# Fitting a nanobody to sarcosine oxidase subunit gamma

How does a binder cover a greasy patch that is bordered by charges? This site on bacterial sarcosine oxidase subunit gamma offers aromatic and small hydrophobic side chains, mostly on helices, alongside lysines, arginines and an aspartate. Burying nonpolar surface is generally favorable, but taking water away from a charge is costly unless a partner replaces it.

The target sequence is: MVMNNLKTNFQPIFASTFESLTNEDGYLINQKDLSCYELNDKAIAILRTSKDAKENNRIALNEFGFELPTALSITMGNDNLSCLWISPDEFWIVHSQFQRDLLWKRKDNLPDTMSLVDNSAAYGTLIFKGGKANELLSRWMSYDLNAKLTIGKVASTTFGKAPIIIYQEKKNELTMLVRHSFSHYVAALLVDSAKRL

The starting nanobody is: QVQLVESGGGLVQPRGSLRLSCAASGFTISDFLMSWYRQAPGKEREMVSTILISISFINYSDSVKGRFTISRDNAKNTVYLHMNSLKPEDTAVYYCNALSPKLDPWGQGTQVTVSS

In silico complex, binder last:
Amino acid sequence: MVMNNLKTNFQPIFASTFESLTNEDGYLINQKDLSCYELNDKAIAILRTSKDAKENNRIALNEFGFELPTALSITMGNDNLSCLWISPDEFWIVHSQFQRDLLWKRKDNLPDTMSLVDNSAAYGTLIFKGGKANELLSRWMSYDLNAKLTIGKVASTTFGKAPIIIYQEKKNELTMLVRHSFSHYVAALLVDSAKRL
Amino acid sequence: QVQLVESGGGLVQPRGSLRLSCAASGFTISDFLMSWYRQAPGKEREMVSTILISISFINYSDSVKGRFTISRDNAKNTVYLHMNSLKPEDTAVYYCNALSPKLDPWGQGTQVTVSS
């Protein structure tokens, strides 16, 4: 994990969600062909829309520079921005803290049928890397990661009993969004699963 | 055959105590995420306490923290919920749940009634 001087210049509003179970570099798990670590510099904007997909996509392209994803999919924008399909009228934009001001300036251009709400304080972000990532996660999930969570896909599901959002932007790299209230629960299940690999 | 059997419920006065037991058969409790839930009439089932024995993780809901204690006896393959300082709002059917990759069994529940 990158230990960052940027943390001292730009302290995120959000404290580390998983600190009690991570090592000094932010890793919850770090072994051959498998790592899991927390990203502290992500923000989440929730875009709610009408159900008019063509109009919504036109507006998103004009205002944010990316297409809205189709069902169960993601679209990726510049600079590690990802837009996640949650439901026909709800999309989550996962972006860096540094993009926050630029993104939120566009809120004023949205029609009355759309809203943009900051949900960053409620969620922590885990990155899973390596060929054993699906095996690690599958112990505590009924969702079939191998069959359903291919590159470009997103799922709103559970990890154990915790609601999560999980998506895949690139091969052998998964991103999980976890509410802060479930952080210790999810981390415990992950540590248990890693010991059984 | 996987089975969970709760026992120990009953009628108790406020500030009283009860111990619930969840006896498991067909699997080993240390391989599962073991939990107590409760459901009061007209309300959704809610988590009360959780134990993951393999890594000594224990969690409680805020409403029971400090009053309830989850424990286990691995030799008896049993999980307990020690309930102290009981309140009328603790009245519910209490359920034991076990979670693994392939299984999510529930017990049939045991009634706890706290009357004034």
């Amino acid at each position: 994990m990158v230990m960052n001087n940027l943390k001292t210049n730009f302290q995120p509003i959000f404290a580390s969600t998983f600190e009690s179970l991570t090592n000094e570099d932010g890793y919850l798990i770090n072994q051959k062909d498998l790592s899991c670590y927390e990203l502290n510099d992500k923000a989440i904007a929730i875009l709610r829309t009408s159900k008019d997909a063509k109009e919504n996509n036109r507006i998103a392209l004009n205002e944010f520079g990316f297409e809205l994803p189709t069902a169960l999919s993601i679209t990726m924008g510049n600079d590690n921005l990802s837009c996640l399909w949650i439901s026909p009228d709800e999309f989550w934009i996962v972006h860096s803290q540094f993009q926050r001001d630029l993104l939120w300036k566009r809120k004023d251009n949205l029609p009355d049928t759309m809203s943009l709400v900051d949900n960053s304080a409620a969620y922590g972000t885990l990155i899973f890397k390596g060929g054993k990532a699906n095996e690690l996660l599958s112990r505590w999930m009924s969702y079939d990661l191998n069959a359903k969570l291919t590159i470009g896909k997103v799922a709103s599901t559970t990890f154990g009993k915790a609601p999560i959002i999980i998506y895949q932007e690139k091969k052998n790299e998964l991103t999980m969004l976890v509410r802060h209230s479930f952080s210790h629960y999810v981390a415990a299940l992950l540590v248990d699963s890693a010991k059984r690999l | 055959q996987v089975q969970l059997v709760e026992s120990g419920g009953g009628l108790v006065q406020p500030r009283g105590s009860l111990r619930l037991s969840c006896a498991a058969s067909g699997f080993t409790i240390s391989d599962f995420l073991m939990s107590w839930y409760r459901q009061a009439p007209g309300k959704e089932r809610e988590m009360v306490s959780t134990i993951l024995i393999s890594i000594s993780f224990i969690n409680y809901s805020d409403s029971v923290k400090g009053r309830f204690t989850i424990s286990r006896d691995n030799a008896k393959n049993t999980v307990y919920l020690h309930m102290n300082s009981l309140k009328p709002e603790d009245t519910a059917v209490y359920y034991c749940n076990a979670l693994s990759p392939k299984l999510d069994p529930w017990g049939q529940g045991t009634q706890v009634t706290v009357s004034s």

Numbering is sequential along each chain and follows no antibody scheme. All structures and binding changes here are computed predictions, not laboratory measurements. Each trial edits the working design, meaning the best so far, and its edits are dropped unless they are said to carry forward.

## CDR1 and CDR3 beside the basic residues

What is the effect of D31V with L99I on affinity for the target? Predicted affinity falls sharply. In the working design, binder D31 in CDR1 grazes target R196, while binder L99 in CDR3 rests against target W140 and K161. The edits remove a negative charge and move a side-chain branch nearer the backbone. The variant cannot be placed reliably, and the two effects cannot be separated.

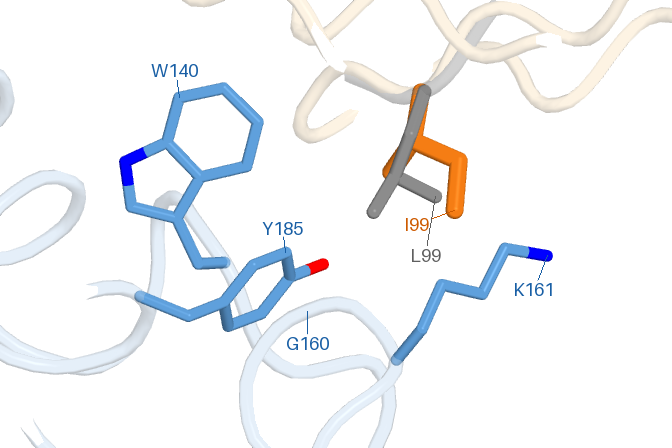
L99I is overlaid on the earlier pose, with the old side chain gray, the new one orange, and target W140, G160, K161 and Y185 blue. Throughout, dashed lines are the polar contacts of just the one model drawn; the text follows the consensus of the predictions, so the two can differ.

Does D31S alone strengthen the binder's hold? No, predicted binding gets much weaker, and no dependable pose emerges. Serine is polar but uncharged, so the aspartate's attraction to target R196 may matter more than their light contact suggests.

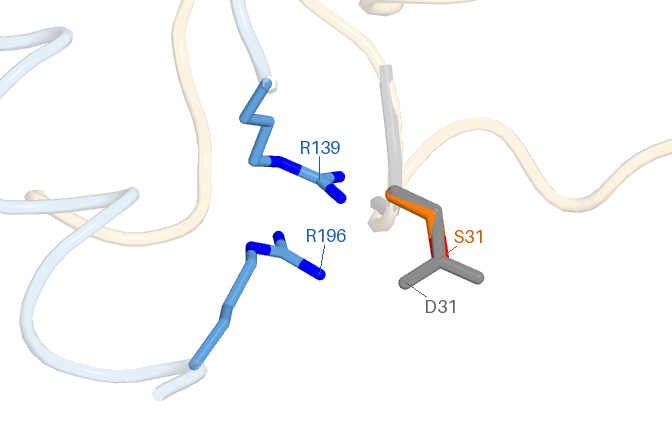
D31S is overlaid near target R139 and R196.

## CDR2 against the helix

Briefly, what do I55V and L103R do to binding? They are predicted to impair it severely. Binder I55 in CDR2 lies against target A188, V191, D192 and K195, whereas binder L103 in CDR3 has no lasting target contact. With no trustworthy pose for the variant, contacts cannot say whether the shorter side chain or the added charge is responsible.

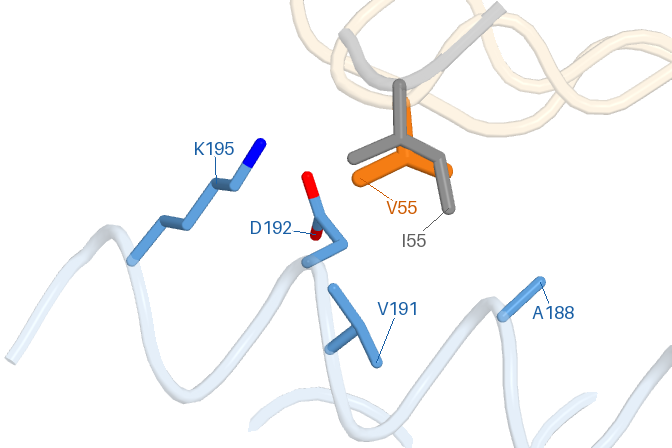
I55V is overlaid beside target A188, V191, D192 and K195.

How would I55V by itself change engagement with the target? It strengthens predicted engagement and carries forward. Valine, one carbon smaller, keeps the packing against target A188, V191 and D192 while losing K195 in this model. It may simply sit more comfortably on the helix. The result also points to L103R as the likely problem in the previous pair.

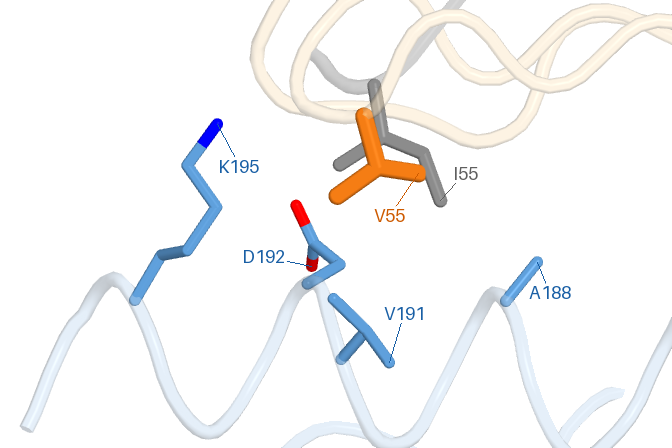
I55V is shown against target A188, V191, D192 and K195.

## CDR3 at the lysine and aromatic rings

What effect do S30T and L99E have on affinity? Predicted affinity increases, and both edits join the working design. Binder position 30 in CDR1 only brushes target R196, before and after. Binder L99 lies against target G160 and K161, whereas E99 packs against W140, K161 and Y185, forms a salt bridge with K161 and hydrogen bonds to Y185.

Binder N97 also gains a hydrogen bond to target K161, and target W140 trades binder L33 and L52 for P101. Binder D31 loses a backbone hydrogen bond to target R139. Glutamate, offering both a carbon stem and a charged tip, seems the likelier contributor, although neither edit is isolated.

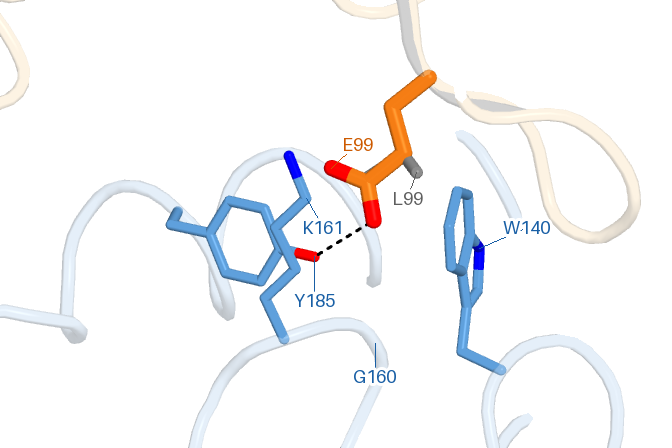
L99E is shown among target W140, G160, K161 and Y185.

Does P101W tighten the binder's grip? No, modelled binding gets far weaker. Tryptophan at this CDR3 position meets target R139 and W140, as proline does, but the surrounding contacts rearrange. CDR1 gains backbone hydrogen bonds, while binder E99 loses its packing against target W140 and its hydrogen bond to Y185. The larger ring, or the loss of proline's rigidity, may displace the loop.

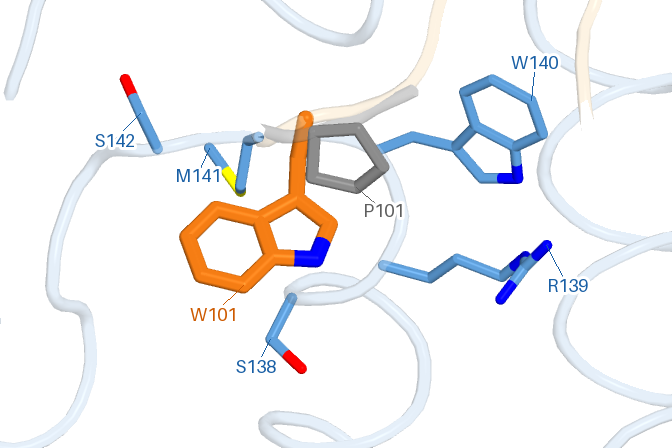
P101W is shown beside target R139, W140 and their neighbors.

In short, how do S54H and E99Q affect binding? They impair it greatly in the prediction, leaving no reliable pose. Binder S54 in CDR2 normally hydrogen bonds to target D192 and has a backbone hydrogen bond with K195. Glutamine at binder position 99 keeps glutamate's length but cannot form its salt bridge with target K161. That is a plausible cost, though this pair alone cannot establish it.

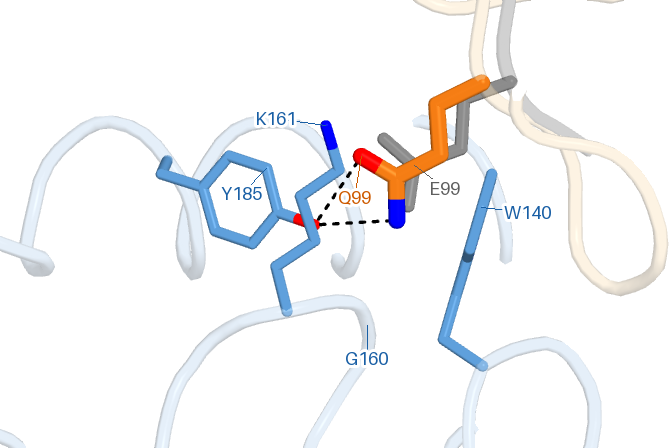
E99Q is shown with target W140, G160, K161 and Y185.

## The helical face and its flanks

How would L33F with F57A change engagement? The pair strengthens computed engagement, and both edits carry forward. In CDR1, binder F33 covers target Y185 and L189 as leucine did, but with a broader surface. In CDR2, binder F57 packs against target H184 and A188, while A57 only skims these and target L21.

Binder L52 now reaches target L189, and binder I58 gains a backbone hydrogen bond to target H184. Redistributing bulk may let CDR2 settle closer, but the credit belongs to the pair.

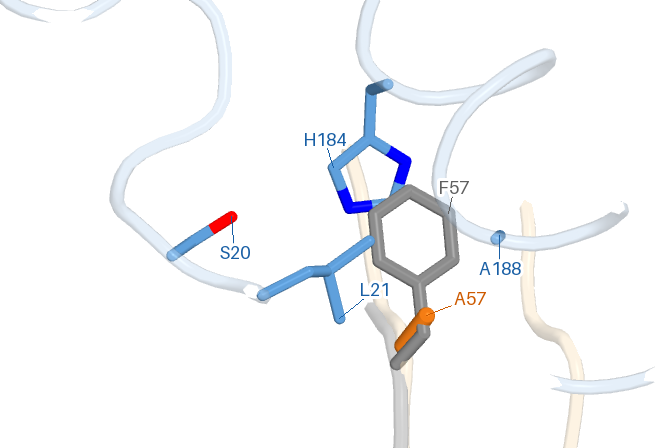
F57A is shown near target S20, L21, H184 and A188.

What happens to affinity with V55M and D104S? Predicted affinity drops steeply, and the variant has no convincing placement. In the working design, binder V55 fits against target A188, V191, D192 and K195, and binder D104 in CDR3 forms a salt bridge with target K161. Methionine may crowd the helix, and serine removes the charge, so either could be responsible.

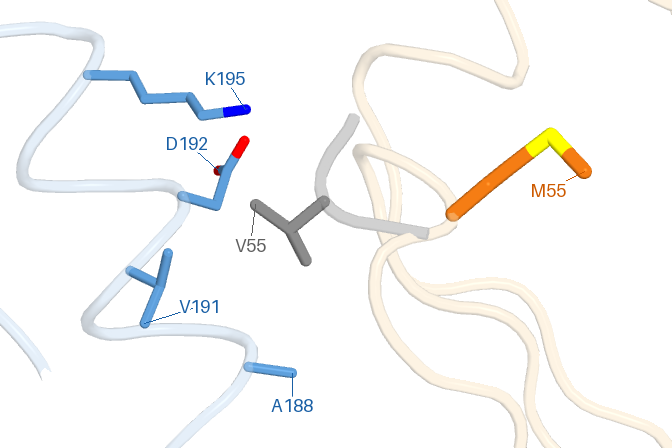
V55M is overlaid beside target A188, V191, D192 and K195.

Do T50P and E99N strengthen the hold on the target? No, binding is expected to be much weaker. In CDR2, binder position 50 goes from grazing target H184 to packing against A188. Binder N99 touches target W140 and hydrogen bonds to K161 and Y185, but lacks glutamate's salt bridge.

The pose shifts, adding packing from binder F33 and M47 while breaking the salt bridge from binder D31 to target R196 and the hydrogen bond from binder S54 to target D192. The new packing apparently cannot replace these polar pairings.

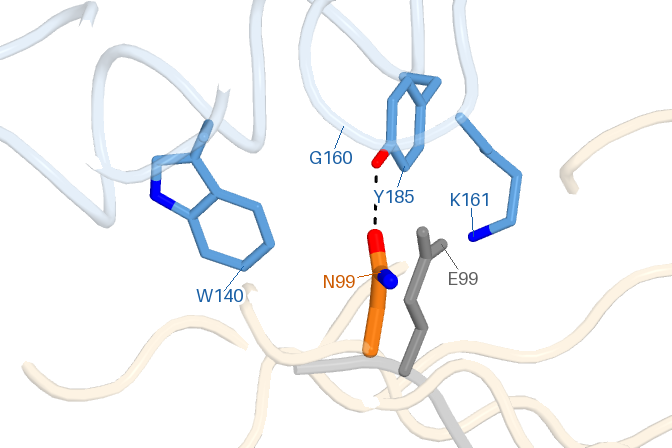
E99N is shown among target W140, G160, K161 and Y185.

## The loops and their supporting residues

Briefly, what does I29V do to binding? It is predicted to impair it badly. Neither side chain at this CDR1 position keeps contact with the target. Yet binder L52 loses target L189, binder V55 loses target A188, and binder I58 loses its backbone hydrogen bond to target H184. Isoleucine may brace the loops from within.

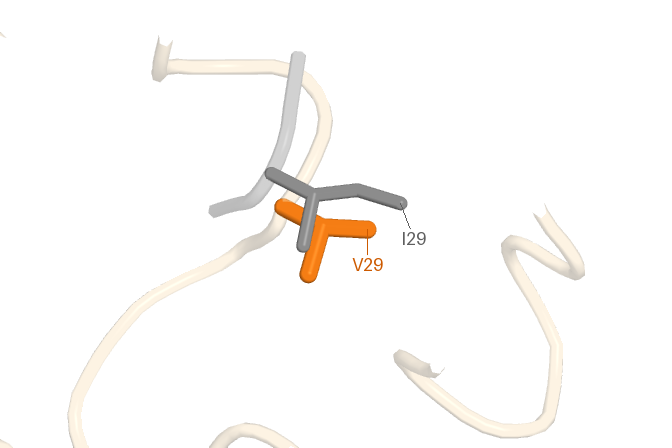
I29V is shown with no target residue close enough to draw.

How would P101L with D104Q alter engagement? Modelled engagement weakens greatly, with no settled pose. Binder P101 normally rests on target R139 and W140, and binder D104 pairs with target K161. CDR3 loses a backbone constraint and a charge together, and either loss might explain the result.

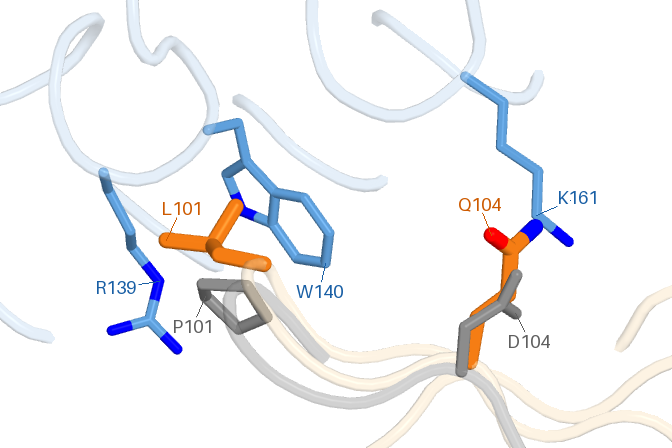
P101L and D104Q are overlaid near target R139, W140 and K161.

What is the effect of L52F and A57F on affinity? Predicted affinity decreases. In CDR2, binder F52 keeps leucine's contacts with target A188, L189 and D192, and the restored F57 presses on target L21, H184 and A188, which alanine only skims. However, the backbone hydrogen bond between binder I58 and target H184 disappears. The added rings may hold the backbone away from the helix.

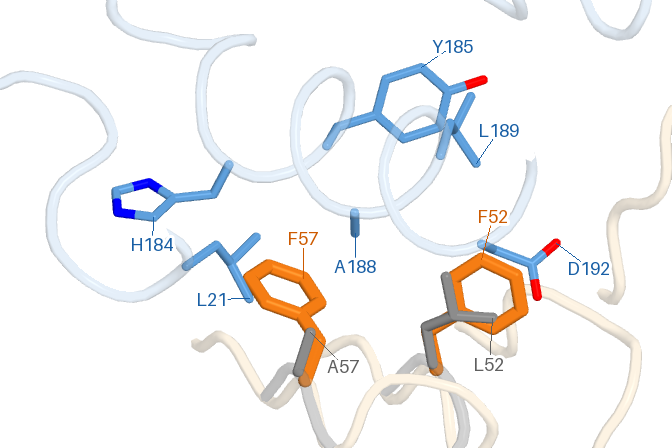
L52F and A57F are shown with target L21, H184, A188, L189 and D192.

Do I29V and L52F together give a firmer hold? No, computed binding is far weaker, and the pose becomes uncertain. Binder I29 has no steady target partner, while binder L52 lies on target A188, L189 and D192. Since I29V is already very damaging alone, this trial says little about phenylalanine at position 52.

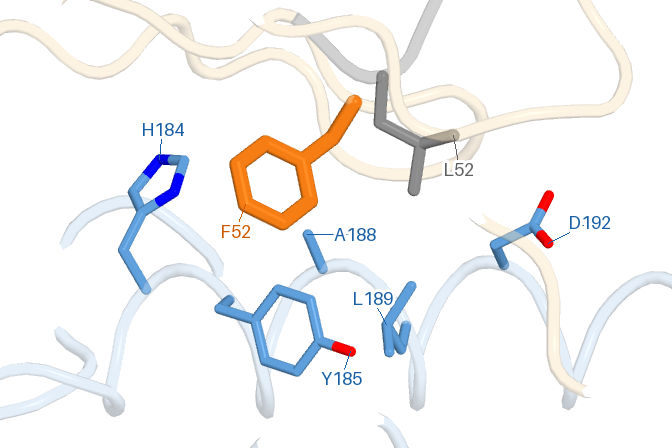
L52F is overlaid near target H184, Y185, A188, L189 and D192.

In brief, how does L103E affect binding? It severely impairs predicted binding, and no reliable pose remains. Binder L103 has no persistent target contact, so contacts do not explain this. Together with the earlier arginine variant, it suggests that CDR3 may need a nonpolar residue here to keep its shape.

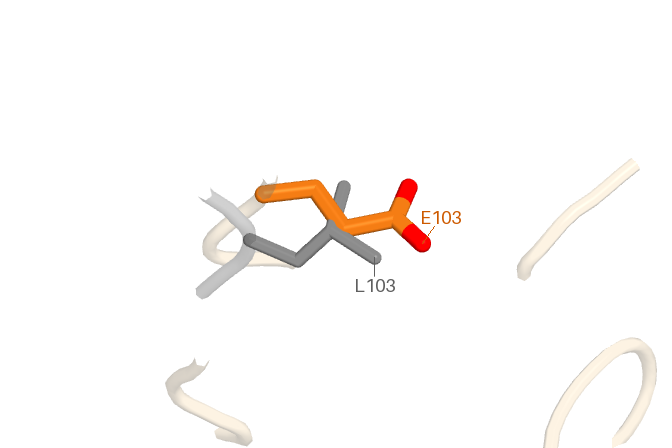
L103E is shown with no target residue within drawing range.

## Polar contacts and neighboring packing

How would S54H alone change engagement? It leaves predicted engagement about the same, and the working design keeps serine. Histidine preserves the hydrogen bond to target D192 and replaces the backbone hydrogen bond to K195 with packing, while binder V55 loses target A188. This tolerance suggests that E99Q drove the earlier paired loss, although the working design has since changed.

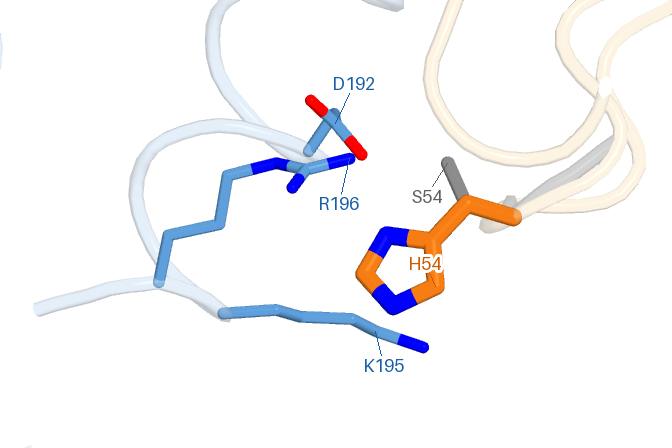
S54H is shown beside target D192, K195 and R196.

What does D104W do to affinity? Predicted affinity decreases sharply, and the variant cannot be positioned with confidence. A bulky neutral ring cannot replace the salt bridge between binder D104 and target K161. Loss of that charge would also fit the earlier paired trials with serine and glutamine here.

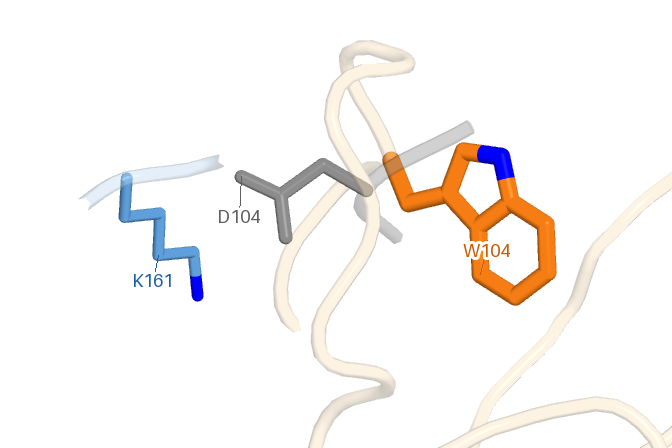
D104W is overlaid next to target K161.

Do F33L and E99L strengthen the binder's hold? No, predicted binding becomes far weaker, without a credible pose. Binder F33 covers target Y185 and L189, and binder E99 makes polar links to target K161 and Y185 that leucine cannot supply. Both leucines belong to the starting design, which does have a defined pose, so their effect probably depends on the other edits now present.

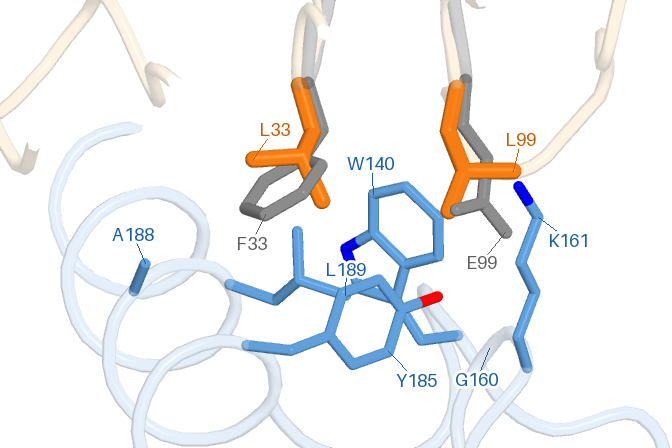
F33L and E99L are overlaid near target W140, K161, Y185 and L189.

## The whole interface

The best design overall carries S30T, L33F, I55V, F57A and L99E. It is predicted to bind far better than the starting nanobody, and its interface is modelled with confidence.

Its sequence is: QVQLVESGGGLVQPRGSLRLSCAASGFTITDFFMSWYRQAPGKEREMVSTILISVSAINYSDSVKGRFTISRDNAKNTVYLHMNSLKPEDTAVYYCNAESPKLDPWGQGTQVTVSS

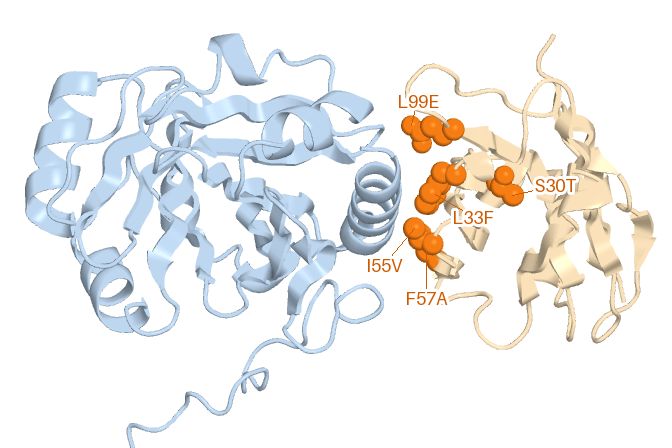
The final complex shows the target in pale blue and the binder in pale orange, with side chains that differ from the start as orange spheres.

What does this target want from a binder? The predictions favor acidic side chains facing its basic residues: binder E99 and D104 at target K161, supported by a hydrogen bond from binder N97, and binder D31 at target R196. Glutamate at position 99 also reaches target W140 and Y185, while binder P101 provides compact packing against target R139 and W140.

Along the helix, they favor hydrophobic side chains of fitting size: binder F33 on target Y185 and L189, with binder L52 and V55 around target A188. Small A57, introduced with F33, accompanies a backbone hydrogen bond from binder I58 to target H184. Serine or histidine at binder position 54 can hydrogen bond to target D192.

The predictions argue against neutralizing the binder's interface acids, putting tryptophan at position 101, or adding rings at 52 and 57 together. They also disfavor shortening binder I29 or putting a charge at L103, even though neither keeps contact with the target.